# A nanobody against Micromonospora TerB

The target was the tellurite resistance protein TerB from Micromonospora, possibly a single domain of it, and the binder was a 121-residue nanobody.

Target sequence: MVTDPHAALRGLLTGRLRGHERRLRRFTERDWRRYGDLLAGALLVAVRRRFVAGQDRAPVIRFVASARERYDAGGHDVDPVLAEALVWAALGERPPVPDSAAAVVARTVLLLGLLEDEGLTDSERDEILAAAAQAVDASTQDAERQETDRTRIRDRVRGAVPGREAP

Starting nanobody: QVQLQESGGGLVQAGGSLRLSCAASGRTSSIYRMGWFRQAPGTEREFVAAITVKRGTTYYADSVKGRFTISIDKAKNTVYLQMNSLKPEDTAVYYCAAEDLSRYYTGYQYWGQGTQVTVSS

Modelled complex:
């Protein structure tokens, strides 16, 4: 089966969770990287729909508590300090939170909570995913351009190196 | 395009009240959220309050919560900021702003010209 991080995240966002864990277990390192980027982008968009930079802190605290209560049934998978930091970072009020397994879980819980809290339609959820995907695709194209430029610089420094894989 | 026009600024004594209005015109059907920012001389523009057009969800900065109330008249595409218990530190130019959540949106795209609020001690 062709694994598609975009389709996996869309399934999560629309509540189509059948087979979700099996799909994630089949992800390559590239698939996990893209999924993480899409998840972070989707959270950014959803946070900025729900909250505003500069607002009072209490609604964010209440939202995080509510999202954890609903989607962290064990009560110990999502650290509330990390979750609040993720919200404020998405609003530009704090430095970005480094990627980690804990951050992926926290972003997932927060994103599900935001979708429910806002009562978003499937169309609105698709808009959030589309915005995240386009941001990631633009970054991927920039990274590919940088890699190409880096390769051309390397070849120039090494001189007239015959095809690197010829030996 | 969206045009925003503020009104209602002026001079008021500390402890007094003032009501700002912001009328939106043009292609207003795409506006998701409207709000107020303020800027005092030598400071950065800061968020004051906002309201979502459809659902009426309100947002406040900590510094104004409990004293200011934002509301919307959807029929007139007009947002109001009722400012009570005014303090000298509320002195600033108040700007109306509107945002349209397009699929690439990050921030407020439309801004008014600003209205001066001066609170004397």
């Amino acid at each position: 089966m062709v694994t598609d991080p975009h389709a996996a995240l869309r399934g999560l966002l629309t509540g189509r969770l059948r087979g979700h864990e099996r799909r994630l277990r089949r992800f390559t390192e590239r698939d996990w990287r893209r999924y993480g980027d899409l998840l972070a982008g989707a959270l950014l968009v959803a946070v900025r729909r729900r909250f505003v930079a500069g607002q009072d802190r209490a609604p964010v605290i209440r939202f995080v508590a509510s999202a954890r209560e609903r989607y962290d049934a064990g009560g110990h998978d999502v650290d509330p300090v990390l979750a609040e930091a993720l919200v404020w970072a998405a609003l530009g009020e704090r430095p970005p939170v480094p990627d980690s397994a804990a951050a992926v879980v926290a972003r997932t819980v927060l994103l599900l909570g935001l979708l429910e809290d806002e009562g978003l339609t499937d169309s609105e959820r698709d808009e959030i995913l589309a915005a995240a995907a386009q941001a990631v695709d633009a970054s991927t194209q920039d990274a590919e351009r940088q890699e190409t430029d880096r390769t051309r610089i390397r070849d120039r420094v090494r001189g007239a190196v015959p095809g690197r894989e010829a030996p | 395009q969206v045009q925003l026009q503020e009104s209602g600024g002026g001079l008021v004594q500390a402890g007094g009240s003032l009501r700002l209005s912001c009328a939106a015109s043009g292609r207003t059907s795409s506006i998701y959220r409207m709000g107020w920012f303020r800027q005092a001389p030598g400071t950065e523009r800061e968020f004051v309050a906002a309201i979502t057009v459809k659902r009426g969800t309100t947002y406040y900065a900590d510094s104004v919560k409990g004293r200011f109330t934002i509301s919307i008249d959807k029929a007139k595409n007009t947002v109001y900021l009722q400012m009570n218990s005014l303090k000298p530190e509320d002195t600033a130019v108040y700007y109306c702003a509107a945002e349209d959540l397009s699929r690439y949106y990050t921030g407020y795209q439309y801004w008014g010209q600003g209205t001066q609020v001066t609170v004397s001690s």

Residues were numbered sequentially along each chain, not by an antibody scheme. All structures and outcomes here were computed, with each replacement judged at a predicted interface and nothing measured.

The starting design sat where a helix of the target, ending in Arg48, Arg49 and Arg50, ran into a loop spanning Phe51 to Asp56. The binder's CDR1 formed hydrogen bonds to the target's backbone, Tyr32 at Arg49 and Arg33 at Arg48 and Arg49. In CDR2, Tyr59 bonded to the backbone of Arg50, and Arg55 made a salt bridge with the target's Glu118. Framework residues Phe47, Tyr60, Asp62 and Lys65 lay along the target loop. In CDR3, Leu101 rested against the target's Arg49, and Tyr104 was hydrogen-bonded to its Gln134.

Each candidate was built from the best design so far, called the template, and compared with it.

## The CDR3 rim

Y108F was predicted to boost binding greatly. The binder's Tyr108 had only grazed the target's Val52, and phenylalanine did the same. Removing a hydroxyl may suit a nonpolar neighbor such as valine, but the contacts did not explain so large an effect. This candidate became the template.

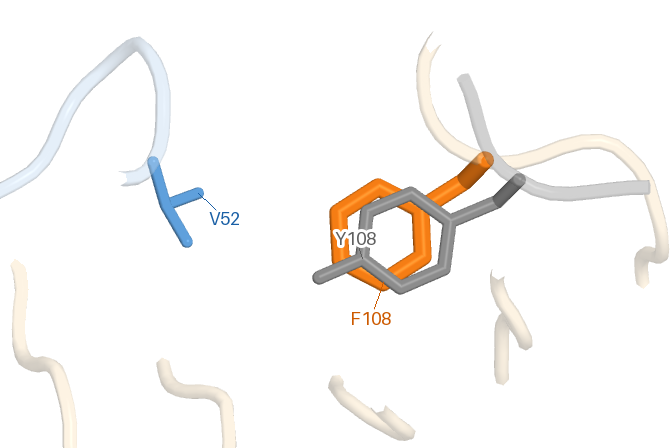
Y108F beside the target's Val52, with the old side chain in gray, the new one in orange and target residues in blue. Only one of the repeated predictions is pictured each time, with dashes for its possible hydrogen bonds; some don't hold up in repeat predictions, and the text doesn't count them.

With L101R, computed binding went down sharply. Leu101 had brushed the target's Arg49, whereas the arginine brushed Arg48, and the nanobody settled in a different position. Its Tyr32 and Arg33 lost their hydrogen bonds to the backbone of Arg49, while its Arg33 and Arg55 came close to the like charges of Arg48 and Arg49, respectively. Extra positive charge facing these arginines may have contributed, and the replacement was dropped.

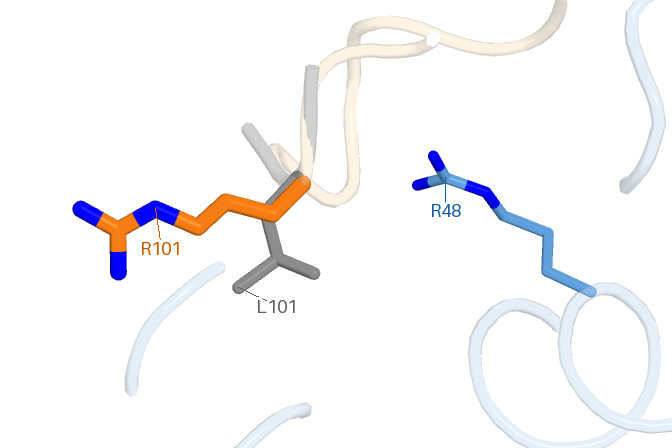
L101R near the target's Arg48, with the old binder laid onto the new pose.

L101R/T106D gave a better predicted binder. Leu101 and Thr106 had made light contact with the target's Arg49 and Arg48, respectively, and neither new side chain touched the target consistently. Only the aspartate distinguished this candidate from the previous one, so it may have offset the charge of Arg101 or altered how CDR3 lay. T106D was never tried alone, and the contacts did not account for the gain. Both replacements joined Y108F in the template.

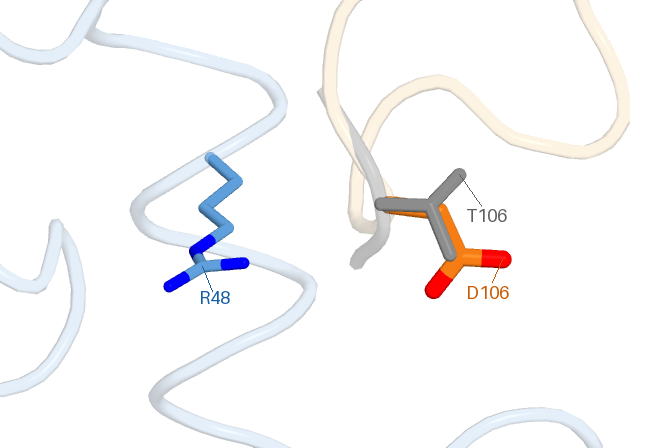
T106D near the target's Arg48.

## CDR2 and the target loop

R55N/Y59P was predicted to be tolerated, leaving binding about level. The binder's Arg55 by now only skimmed the target's Glu118, and asparagine made no lasting contact. Tyr59 had bonded to the backbone of the target's Arg50 and lain against Arg50, Phe51 and Val52. Proline gave up that bond and nestled against Val52 and Gln55, which perhaps compensated, although the two replacements could not be separated. The template was kept.

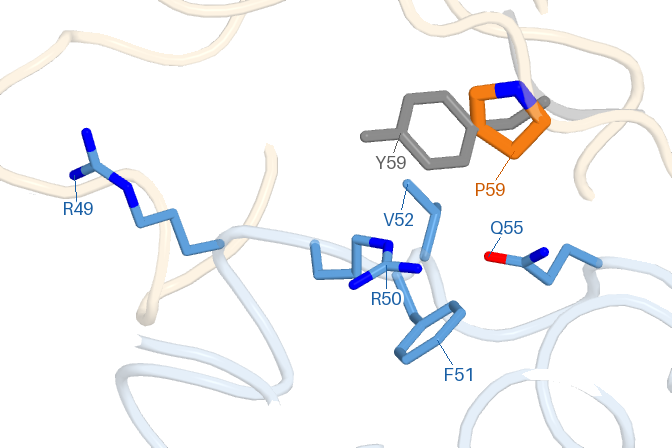
Y59P beside the target's Arg49, Arg50, Phe51, Val52 and Gln55.

Y59I was predicted to bind much worse. Isoleucine could not make the tyrosine's hydrogen bond and had only glancing contact with the target's Arg50, Phe51, Val52 and Gln55. Elsewhere, the binder's Tyr32 lost its bond to Arg49 and its Arg33 came away from Val52; a new salt bridge from its Arg55 to Glu124 did not make up for this. Since proline had also lacked the hydrogen bond at position 59, loose packing seemed the likelier cause.

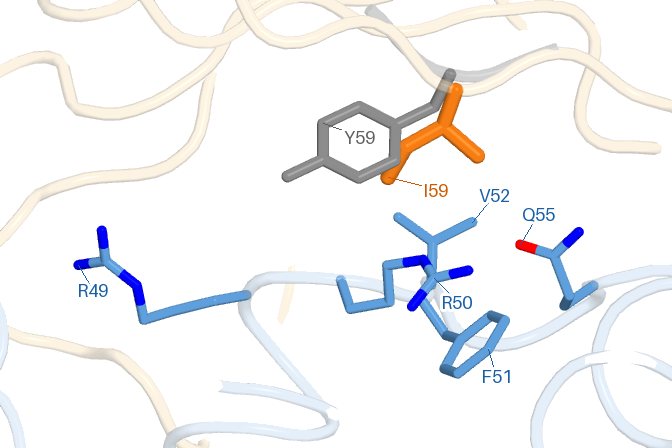
Y59I near the target's Arg50, Phe51, Val52 and Gln55, with the old binder laid onto the new pose.

## CDR3 and CDR1 along the target helices

Y105S was predicted to diminish binding. In the template, the binder's Tyr105 lay across the target's Val45, Arg48 and Ala131, and its main chain formed a hydrogen bond with Arg48. Serine preserved the bond but lost the packing, and the neighboring Tyr104 also left Arg48. The side chain was probably too small to cover this largely nonpolar patch.

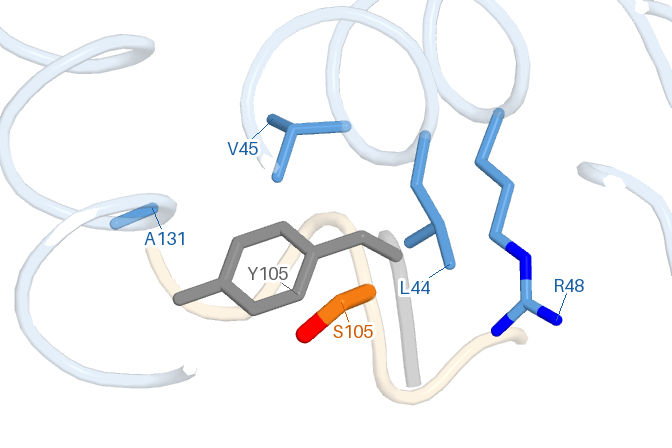
Y105S with the target's Leu44, Val45, Arg48 and Ala131.

Computed binding fell steeply with Y32K. The binder's Tyr32 had been hydrogen-bonded to the backbone of the target's Arg49, but the lysine variant could not be placed on the target with confidence, so its contacts were unknown. A flexible, positively charged side chain was plausibly a poor substitute for a rigid phenol next to an arginine.

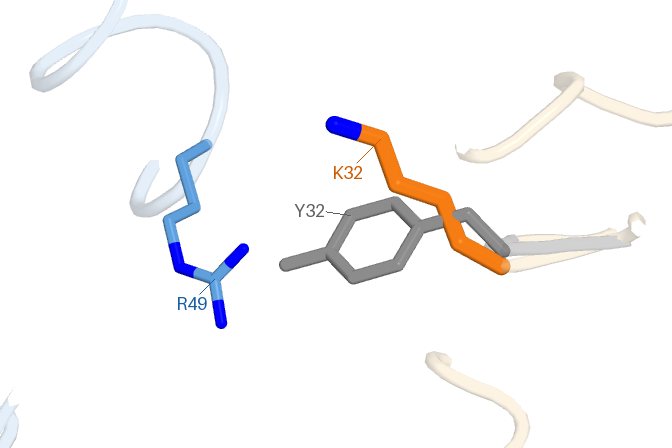
Y32K near the target's Arg49, with the variant laid onto the earlier design's pose.

Y104W/Y105R yielded a poorer predicted binder. In the template, Tyr104 leaned on the target's Val45, Arg48 and Arg49. Tryptophan kept Val45 but traded the arginines for Leu44, Ala131 and Ala135. Arginine at binder position 105 retained the main-chain bond to Arg48 and reached Ala135, abandoning the tyrosine's patch. Lost packing against Arg48 may have mattered, but neither replacement could be blamed alone.

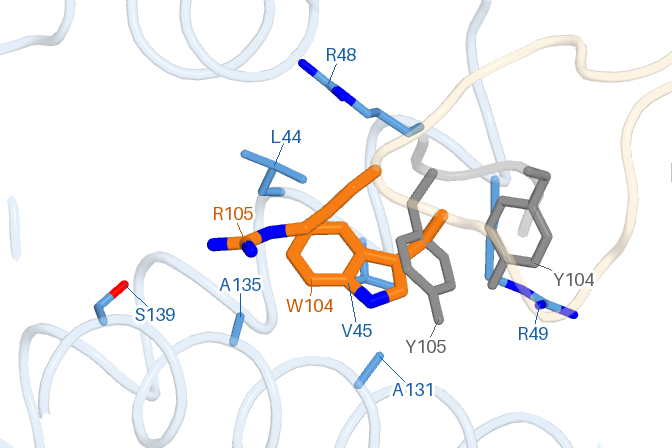
Y104W/Y105R among the target's Leu44, Val45, Arg48, Arg49, Ala131 and Ala135.

Y105P was predicted to be damaging. Proline kept the main-chain bond to the target's Arg48 and sat against Leu44, Val45 and Arg48, but it did not reach Ala131. Serine and arginine had missed that residue too, which suggested that the tyrosine ring was useful for spanning Val45 and Ala131 together.

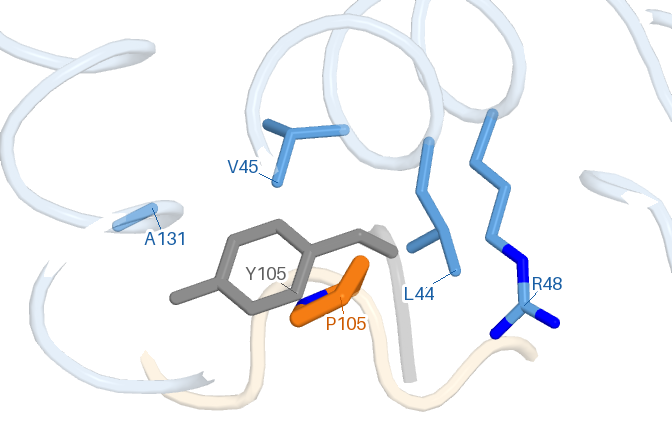
Y105P with the target's Leu44, Val45, Arg48 and Ala131.

R33N made computed binding go down a great deal. The binder's Arg33 had bonded to the backbone of the target's Arg48 and Arg49 while resting on Val52, and with asparagine no reliable placement emerged. Arginine's long side chain can donate hydrogen bonds to the carbonyls exposed at the end of a helix, and asparagine was probably too short to do so here. A positive charge could therefore suit this basic site when it had backbone partners.

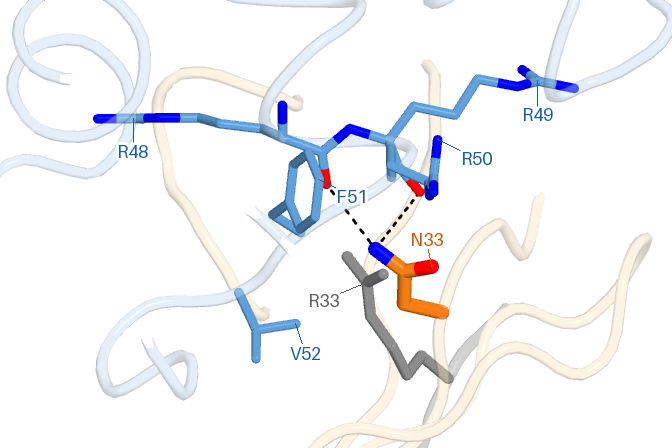
R33N beside the target's Arg48, Arg49, Arg50, Phe51 and Val52.

The Y104M candidate was predicted to bind worse. Of the target residues that Tyr104 had covered, methionine kept Arg49 and lost Val45 and Arg48, and the binder's Tyr105 also stopped packing against Arg48. A flat ring likely covered the valine and the arginine side chains better than a narrow, flexible chain could.

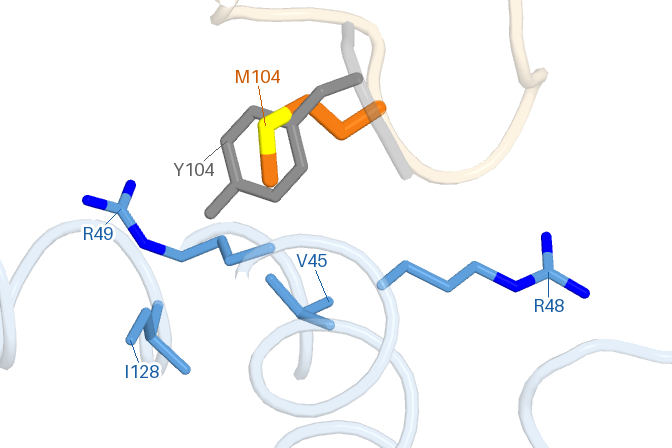
Y104M with the target's Val45, Arg48, Arg49 and Ile128.

Y32V was predicted to be highly damaging. Valine, short and without a hydroxyl, lost the bond to the backbone of the target's Arg49 and found no stable contact. The nanobody moved, and its Tyr59 no longer lay against Arg50. Together with the lysine result, this suggested that Tyr32 helped hold the whole binder in place.

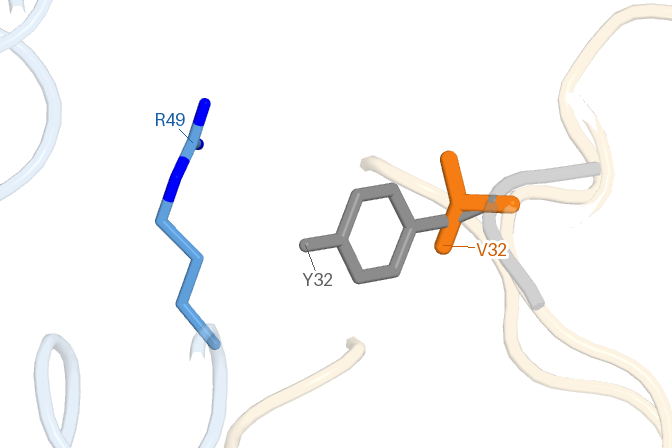
Y32V near the target's Arg49.

## The aromatic residues of CDR2 and CDR3

Y59W/Y104D was a far poorer predicted binder. Tryptophan reproduced the contacts of Tyr59, including the bond to the backbone of the target's Arg50, whereas Asp104 kept no regular contact with the target. The binder was repositioned: its Tyr32 and Arg33 lost their bonds to Arg49, and its Tyr60 lost a main-chain bond to Asp56. The contacts pointed toward position 104, though this pair alone could not establish that.

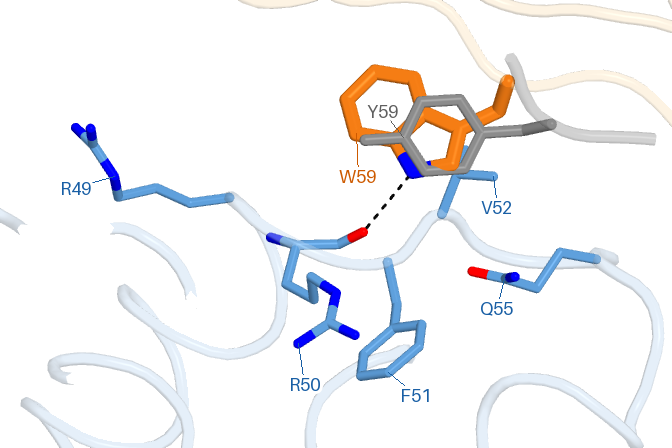
Y59W beside the target's Arg49, Arg50, Phe51, Val52 and Gln55.

Computed binding also went down with Y104W/Y105N. Tryptophan lay against the target's Val45 and Arg49 but not Arg48, and asparagine kept only the main-chain bond to Arg48. Thus the larger ring at binder position 104 did not appear to make up for the packing lost at 105, although tryptophan was never tested by itself.

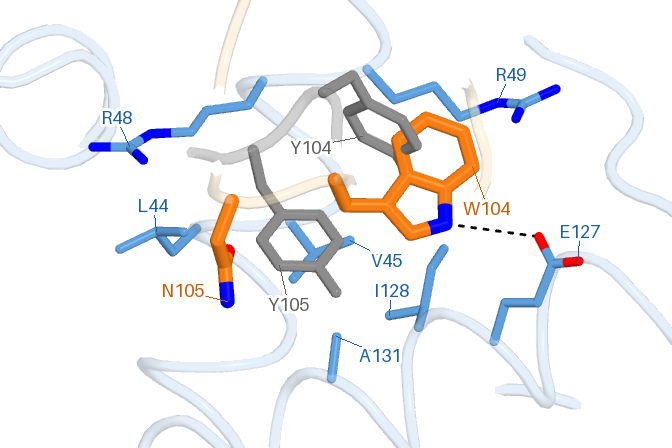
Y104W/Y105N among the target's Val45, Arg48, Arg49 and Ala131.

Y104D alone was predicted to diminish binding severely. Aspartate merely grazed the target's Arg48 and formed no salt bridge, despite the arginines nearby. The nanobody again moved, breaking the bonds from its Tyr32 and Arg33 to Arg49. This replacement was enough to produce a large loss without Y59W, and it suggested that position 104 needed bulk more than a complementary charge.

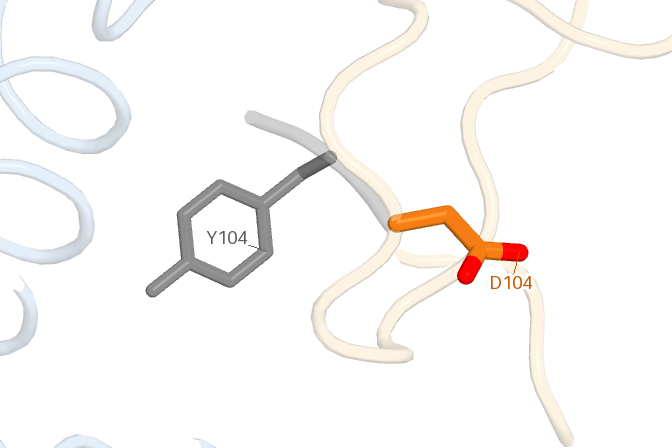
Y104D, with the old binder laid onto the new pose and no target residue close enough to be drawn.

## The resulting complex

The best design carried L101R/T106D/Y108F. It was predicted to bind far better than the starting nanobody, and its interface was modelled with confidence.

Final nanobody: QVQLQESGGGLVQAGGSLRLSCAASGRTSSIYRMGWFRQAPGTEREFVAAITVKRGTTYYADSVKGRFTISIDKAKNTVYLQMNSLKPEDTAVYYCAAEDRSRYYDGFQYWGQGTQVTVSS

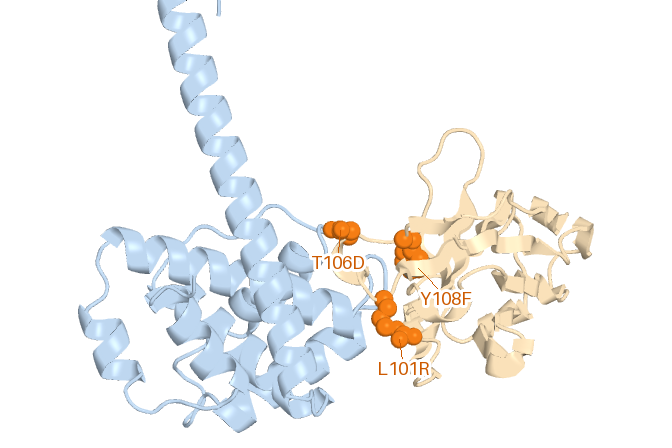
The whole final complex, with the target in pale blue, the binder in pale orange and the side chains that differ from the start as orange spheres.

## What the target wants from a binder

The predictions favored side chains that hydrogen-bonded to the target's backbone at Arg48 to Arg50: tyrosine at binder position 32 and arginine at 33. They also favored tyrosines at 104 and 105, whose rings together covered the target's Val45, Arg48, Arg49 and Ala131. Position 59 appeared to need close packing against the target loop around Val52, which tyrosine supplied; proline was tolerated alongside R55N. The framework's Phe47, Tyr60, Asp62 and Lys65 completed the interface along that loop, but were never varied.

The computed gains came from the rim, through phenylalanine at 108 and the pairing of Arg101 with Asp106, none of which made substantial contact with the target. The predictions argued against Arg101 without that aspartate, isoleucine at 59, and small, flexible or charged substitutes for the tyrosines at 32, 104 and 105. They also disfavored shortening Arg33, or giving up the ring at 104 for an acid, however basic the target surface looked.